A binder for this site on an AlpA family phage regulatory protein from Rhodobacterales has to satisfy several kinds of chemistry at once. One helix presents a row of glutamates, which are costly to bury without polar partners. Beside them lie aromatic side chains and a loop of small, mostly nonpolar residues with exposed backbone.

Target sequence: MPEHYLADVQPAARYGVHRSTPWRWTKTDPTFPQPIILSPGCTRWKLSDIEAWEEQKAAPVGRETALRSSR

Starting antibody Fv: VH: QVQLQESGPGLVKPSETLSLTCTVSGGSSIRHRSSWIRQPPGKGLEWIGYITSSGITKYNPSLKSRVTISVDTAKNQFSLNLNSVTAADTAVYYCARGTLIIVSPGYIYFKMDVWGQGTPVTVSS VL: DIVMTQSPLSLPVTPGEPASMSCRSSQSLLYKNGYSLLDWYLQKPGQSPQLLIYLASKRFSGVSDRFSGSGSGTNFTLKISRVEAEDVGVYYCMQQYAFPYTFGPGTKVDIK

Modelled complex:
Amino acid sequence: MPEHYLADVQPAARYGVHRSTPWRWTKTDPTFPQPIILSPGCTRWKLSDIEAWEEQKAAPVGRETALRSSR
Amino acid sequence: QVQLQESGPGLVKPSETLSLTCTVSGGSSIRHRSSWIRQPPGKGLEWIGYITSSGITKYNPSLKSRVTISVDTAKNQFSLNLNSVTAADTAVYYCARGTLIIVSPGYIYFKMDVWGQGTPVTVSS
Amino acid sequence: DIVMTQSPLSLPVTPGEPASMSCRSSQSLLYKNGYSLLDWYLQKPGQSPQLLIYLASKRFSGVSDRFSGSGSGTNFTLKISRVEAEDVGVYYCMQQYAFPYTFGPGTKVDIK
């Protein structure tokens, strides 16, 4: 299954927040996925990382797997 | 408007695989959970599972050994395969969309707000 | 699994009058943020379920303000302030607190 890469306006629209908010969350929320640099000036979030984060935030009982556990 | 439509055979023989497809129109599947729910004749609703656009799955443990849900985002479709069916699997099968909302800081909820019409499946020799 | 129960299972109603039904869960559905993770659906005769209420008390878009949900933890109520003929059907509660998601058995609302 191909990976989808999201520009900042896409997570922002997804959550109904300002486009600057996903960038702020990468710095202030240790659970929010870090974006990756695809090329100079092209920094994107992986949809798979975004959805894993959403599943963690939507499952208050029995969910503890974080996408960033490999670090 | 987002619309969901189930399709697949209405009659399946015991021990075979039930295969259904849900086609999503009027929107993108990238932004939601794609769920399957069933309702045996004259009975209540049973949640089967869901898949996300990136392929994260959750299945009802009662069906987990027999169920596979898959997604084809290019076709705006997701599917249900249920192996080794018996008469107990006779039901109307629904697909549904879970739409994401942010409820409070740090919490996300999925409303199951769009449902297909349902497709009846009979398991019979 | 979280067991959901509903009462009454059958609810005869008179148009223009109020109606009320309950849903109970075998364990608390209350999350730390103060929301209870319970939804209400209506399945009209011959139709698929439709969402009415989510998070115990929030009306879904386009749902009449005649419908209201209340309750927290393990005990929840759906009220219809003035019943209309189009309200006939089976009302299901569903929990999203823990996997697997589970529905109650339904309350069948019919005109007397």

All structures and outcomes here are computed, and none is measured. Binder residues carry VH or VL and are numbered sequentially along each chain; residues without a prefix belong to the target. At the start, CDR-H2 gathers around E51, VH R33 forms a salt bridge with E55, CDR-H3 stretches from Y15 to P60, and VL covers A59 to V61. Each step is compared with the working design, the best so far.

## Step 1

VH S54R + VH L100H + VH I108L + VL L37N comes out far behind in the prediction. The variant has no reliable pose, so its contacts cannot be read. The edits remove the serine that hydrogen-bonds to E51 and alter nonpolar contacts with Y15, the W53 to A58 stretch and P60. No single edit can be blamed.

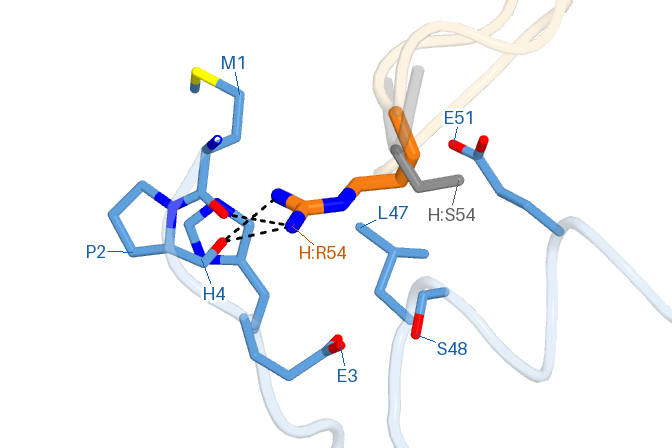
VH S54R near target L47, S48 and E51, with the old side chain gray, the new one orange and target residues blue. These views use one predicted model apiece and draw its polar contacts as dashes; the description keeps to bonds found in a majority of the models.

## Step 2

VH F110N is expected to hurt. The CDR-H3 phenylalanine rests against A58, whereas asparagine makes no lasting contact. A short polar amide is probably a poor cover for alanine's methyl group.

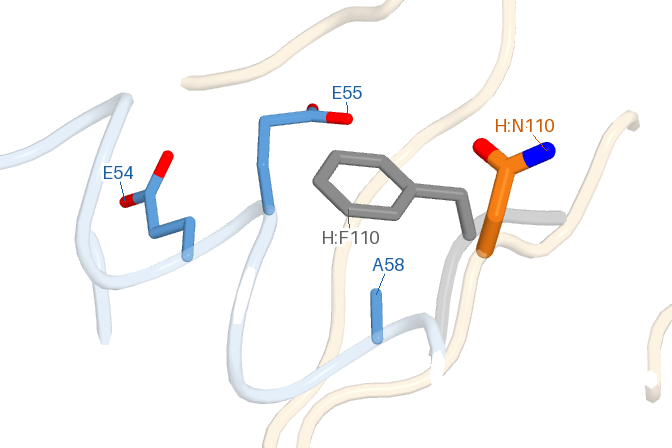
VH F110N with target E54, E55 and A58.

## Step 3

With VH T52S, the design falls behind in the prediction. Serine keeps this CDR-H2 position's hydrogen bond to E51, but the backbone bond between VH I108 and K57 disappears. Threonine's methyl may help steady the fit, though the local contacts do not explain the loss.

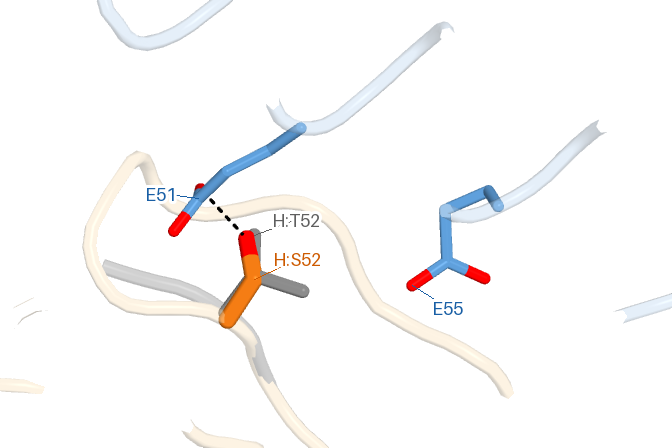
VH T52S with target E51 and E55.

## Step 4

VH S54N is expected to hurt badly, and no dependable pose emerges. Serine sits against L47 and S48 while bonding to E51 through both backbone and hydroxyl. Asparagine is also polar, so the size and geometry of serine seem to matter.

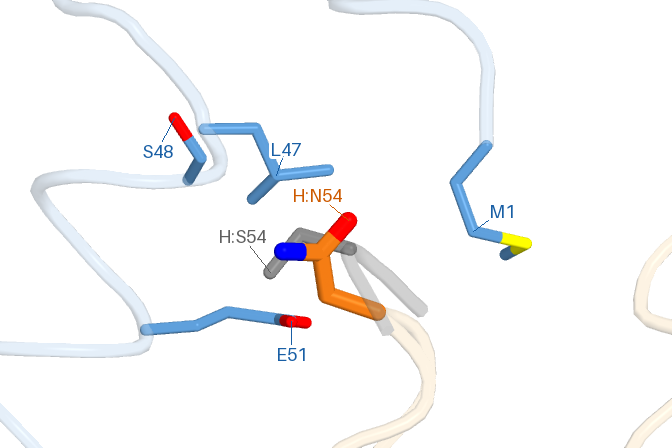
VH S54N among target M1, L47, S48 and E51.

## Step 5

VH S54L also lands far behind in the prediction, again without a trustworthy pose. Leucine could in principle pack against L47, but it adds bulk and has no hydroxyl for E51. Together with the asparagine result, this suggests a tight space suited to a small hydrogen-bond donor.

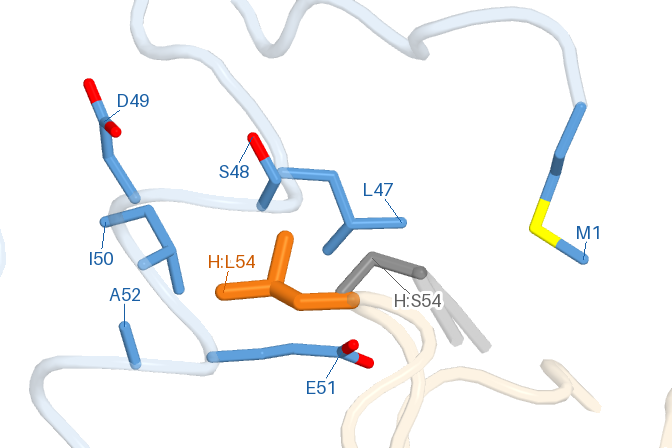
VH S54L, laid onto the earlier design's pose, near target L47, S48 and E51.

## Step 6

The prediction puts VH S53H behind. Histidine keeps the backbone bond to E51, adds a hydrogen bond to H4 and touches L47. Across the interface, however, VH Y107 loses K57 and A58, so the local gain may come at the expense of how CDR-H3 sits.

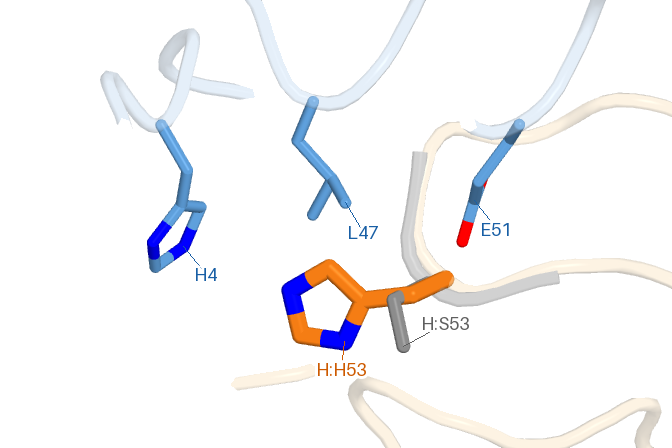
VH S53H with target H4, L47 and E51.

## Step 7

VH I102L is expected to help. Isoleucine at this CDR-H3 position touches only Y15, while leucine reaches W25 as well. Branching farther from the backbone probably lets the same nonpolar volume meet both aromatic rings. The edit enters the working design.

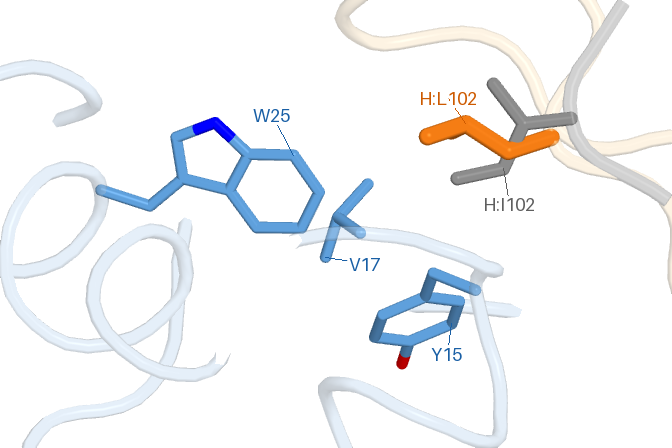
VH I102L with target Y15, V17 and W25.

## Step 8

VH Y50S + VH L100P + VH Y107R + VL F99L comes out ahead in the prediction, and all four edits carry forward. The pose shifts. In CDR-L3, VL F99 has no stable contact by this point, but leucine lies along A59, P60 and V61, and its backbone bonds to those of P60 and G62. VH P100 adds R14 to the contacts with Y15 and E54, and VH R107 rests on A58 where tyrosine only grazes K57.

VH S50 gives up tyrosine's hydrogen bond and packing with E55. The side-chain bond to E51 passes from VH T52 to VH S53, and the VH R31 backbone bonds to R14. The new backbone pairing with the target loop is a plausible source of the gain, but credit belongs to the group.

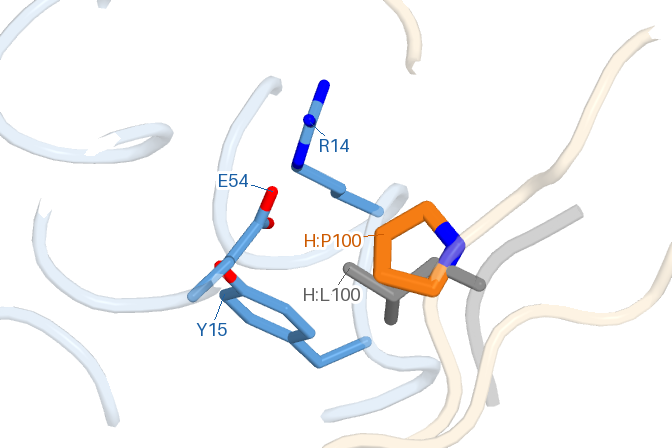
VH L100P with target R14, Y15 and E54.

## Step 9

VH P105G + VH R107Y + VH F110H + VL Y97L is expected to hurt considerably. VH Y107 packs against K57 and A58, but VH H110 only brushes the helix where phenylalanine covers A58. VL position 97 stays marginal, and VH position 105 has no steady contact either way, though glycine may loosen CDR-H3. The pose moves, VH K58 loses its hold on E55, and VH P100 leaves Y15. The causes cannot be separated.

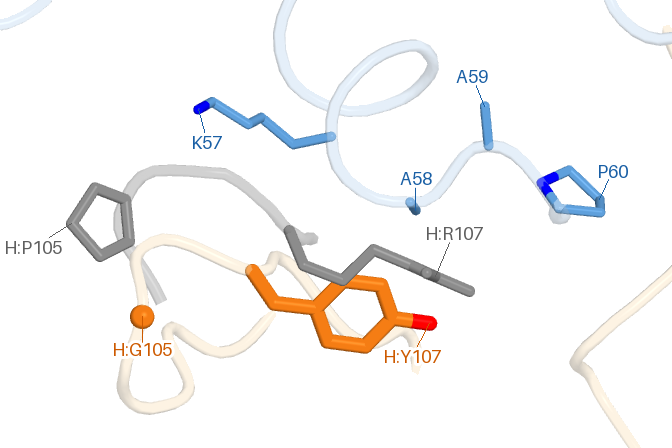
VH R107Y and VH P105G with target K57, A58, A59 and P60.

## Step 10

VH L102V + VH I108P falls far behind in the prediction and yields no credible pose. VH I108 normally packs against Y15, W53, E54 and K57 and pairs with the K57 backbone. Proline lacks an amide hydrogen and restricts the loop, which could disrupt that arrangement, while valine may be too short to reach W25.

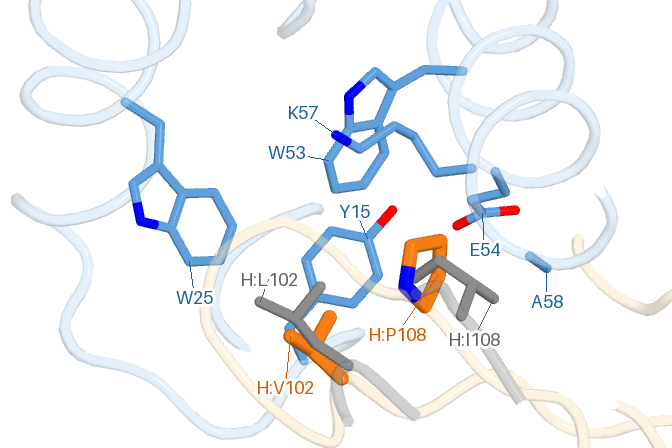
VH I108P and VH L102V with target Y15, W25, W53, E54 and K57.

## Step 11

VH R31G + VH F110Y is expected to help, and both edits join the working design. Tyrosine keeps the A58 contact and adds packing and a hydrogen bond with E55, suiting a spot where a carboxylate borders a methyl group. In CDR-H1, glycine gives up arginine's contacts with H4 and L47 but retains the backbone bond to R14.

VH I30 takes up H4, VH L102 again touches Y15, and VH R107 bonds to the K57 backbone. Some packing is lost, of VH K58 on E55 and VH P100 on Y15. Neither edit is tested alone.

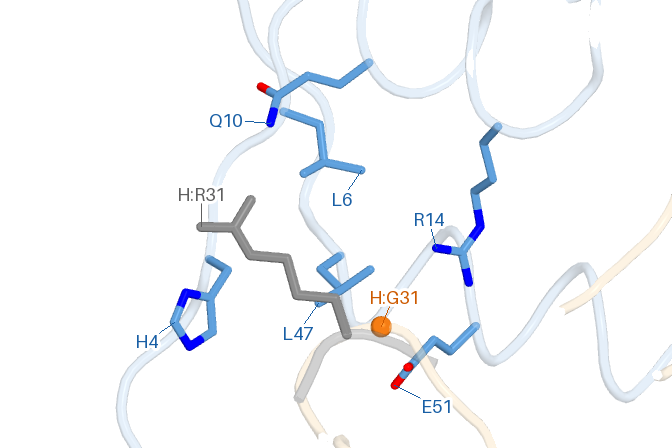
VH R31G with target H4, R14, L47 and E51.

## Step 12

The prediction leaves VH R33T + VH R107K + VH Y110F + VL Y101S far behind. E55 loses both its salt bridge to VH R33 and its hydrogen bond to VH Y110, along with packing from VH I56. VH K107 bonds to the A58 and A59 backbone instead of K57. VL S101 no longer reaches A59, and VL L99 loses A59 and its backbone bond to P60. Stripping partners from a covered carboxylate is a likely cost, although the loop contacts suffer too.

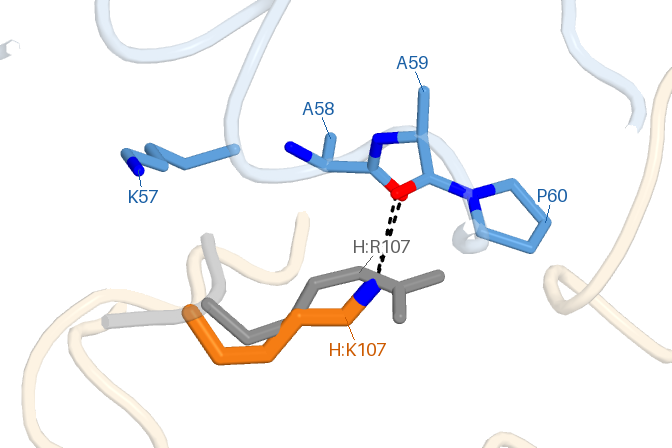
VH R107K with target K57, A58, A59 and P60.

## Step 13

VL K32S comes out level in the prediction and is not kept. Neither residue at this CDR-L1 position holds a contact with the target. The bond from VH R107 to the K57 backbone drops out with little apparent cost.

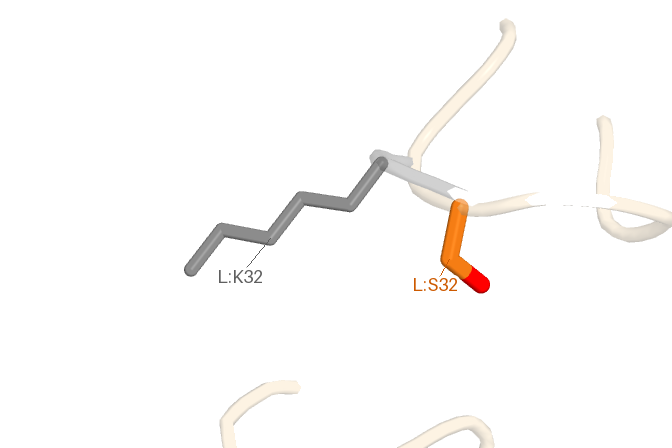
VL K32S, with no target residue close enough to be drawn.

## Step 14

VH S50Y + VH P100L, which restores two starting residues, is expected to hurt a great deal. Tyrosine regains its hydrogen bond to E55, leucine adds Y15 to R14 and E54, and VH T52 bonds to E51 again. Yet the VH K58 salt bridge to E55 is lost, as is the VH L102 contact with W25. Tyrosine may compete with the lysine for access to E55.

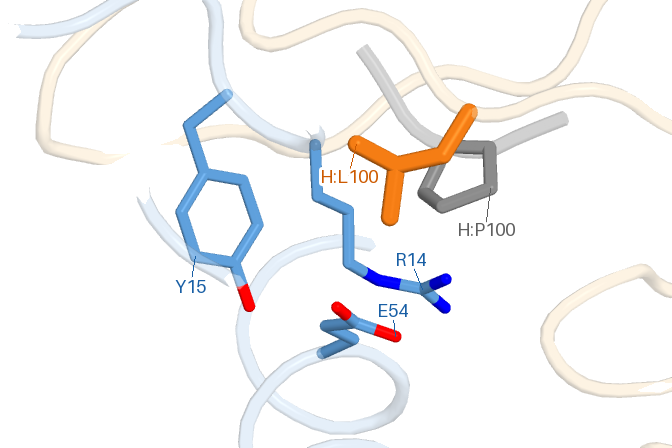
VH P100L with target R14, Y15 and E54.

## Step 15

VH P100L + VL L30V comes out behind in the prediction. Leucine trades R14 for Y15, and VH Y110 loses its packing against E55, although VH T52 and VH I56 gain contacts with E51. VL position 30 makes no steady contact before or after, so the loss more likely reflects the missing proline, which may hold CDR-H3 in shape.

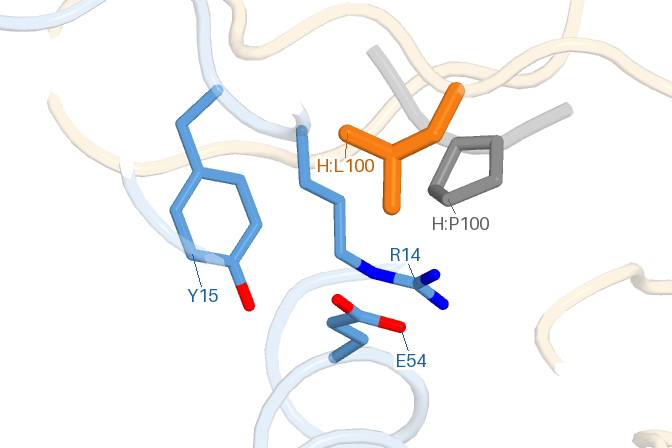
VH P100L beside target R14, Y15 and E54.

## Step 16

VH S53E is expected to hurt severely. Glutamate keeps the backbone bond to E51 and gains a hydrogen bond to H4, but it replaces a hydroxyl bonded to E51 with a nearby negative charge. Repulsion is the likely cost. As with histidine here, reaching H4 does not compensate.

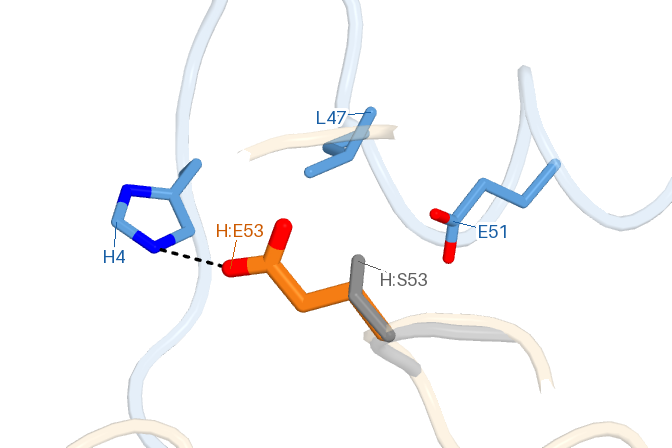
VH S53E with target H4, L47 and E51.

## Step 17

VL A98Q is expected to make little difference, and the working design keeps alanine. Glutamine packs against G62, whereas alanine only skims A59, P60 and G62. The VH R107 bond to K57 again vanishes without a clear penalty, suggesting that it is dispensable.

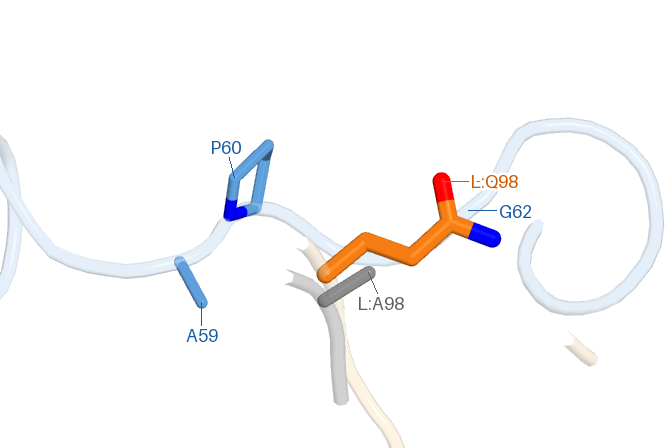
VL A98Q with target A59, P60 and G62.

## Step 18

VH I30Y + VH S53E + VH K58N + VH P100L ends up far behind in the prediction. Glutamate again sits close to E51, and asparagine reduces the E55 salt bridge to a neutral hydrogen bond. VH Y30 leaves H4 for glancing contacts from A13 to G16, and VH L100 exchanges R14 for Y15. The pose shifts, separating VH G31 from R14, VH V71 from M1 and VH L102 from Y15. VH S53E carries a large penalty alone, so the share of the others is unclear.

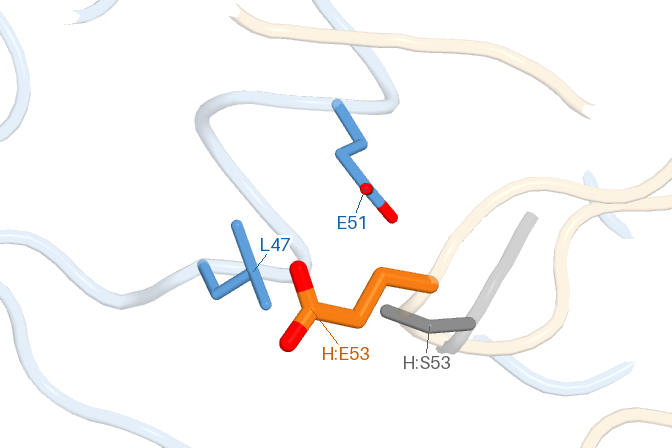
VH S53E with target L47 and E51.

## The resulting design

The best design is the one reached in step 11, carrying VH R31G + VH Y50S + VH L100P + VH I102L + VH Y107R + VH F110Y + VL F99L. It comes out far ahead of the start in the prediction, with a confidently modelled interface.

Final sequence: VH: QVQLQESGPGLVKPSETLSLTCTVSGGSSIGHRSSWIRQPPGKGLEWIGSITSSGITKYNPSLKSRVTISVDTAKNQFSLNLNSVTAADTAVYYCARGTPILVSPGRIYYKMDVWGQGTPVTVSS VL: DIVMTQSPLSLPVTPGEPASMSCRSSQSLLYKNGYSLLDWYLQKPGQSPQLLIYLASKRFSGVSDRFSGSGSGTNFTLKISRVEAEDVGVYYCMQQYALPYTFGPGTKVDIK

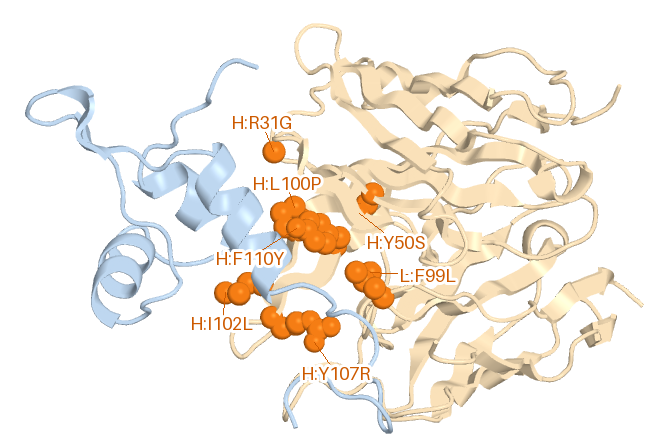
The final complex, with the target pale blue, the binder pale orange and side chains that differ from the start as orange spheres.

## What the target wants

The predictions favor small hydroxyl side chains around E51: serine at VH 53 and 54, with threonine beside them at VH 52. At E55 they favor positive charges from VH R33 and VH K58 and an aromatic ring at VH 110, which in the best design is a tyrosine that also bonds to the carboxylate.

The nonpolar patch is best served by leucine at VH 102 across Y15 and W25, with VH I108 packing alongside and pairing with the K57 backbone. VH P100 lies against R14 and E54, and VL L99 follows the target loop, bonding to the backbone of P60 and G62. Support for VH 100 and 108, VL 99 and the salt bridges comes only from combined edits.

The predictions argue against larger residues at VH 53 or 54, negative charge beside E51, a small polar residue at VH 110, and combinations that take partners from E55 or put proline at VH 108. An added contact is a poor guide by itself, since several variants that gain one lose others across the interface and fall behind.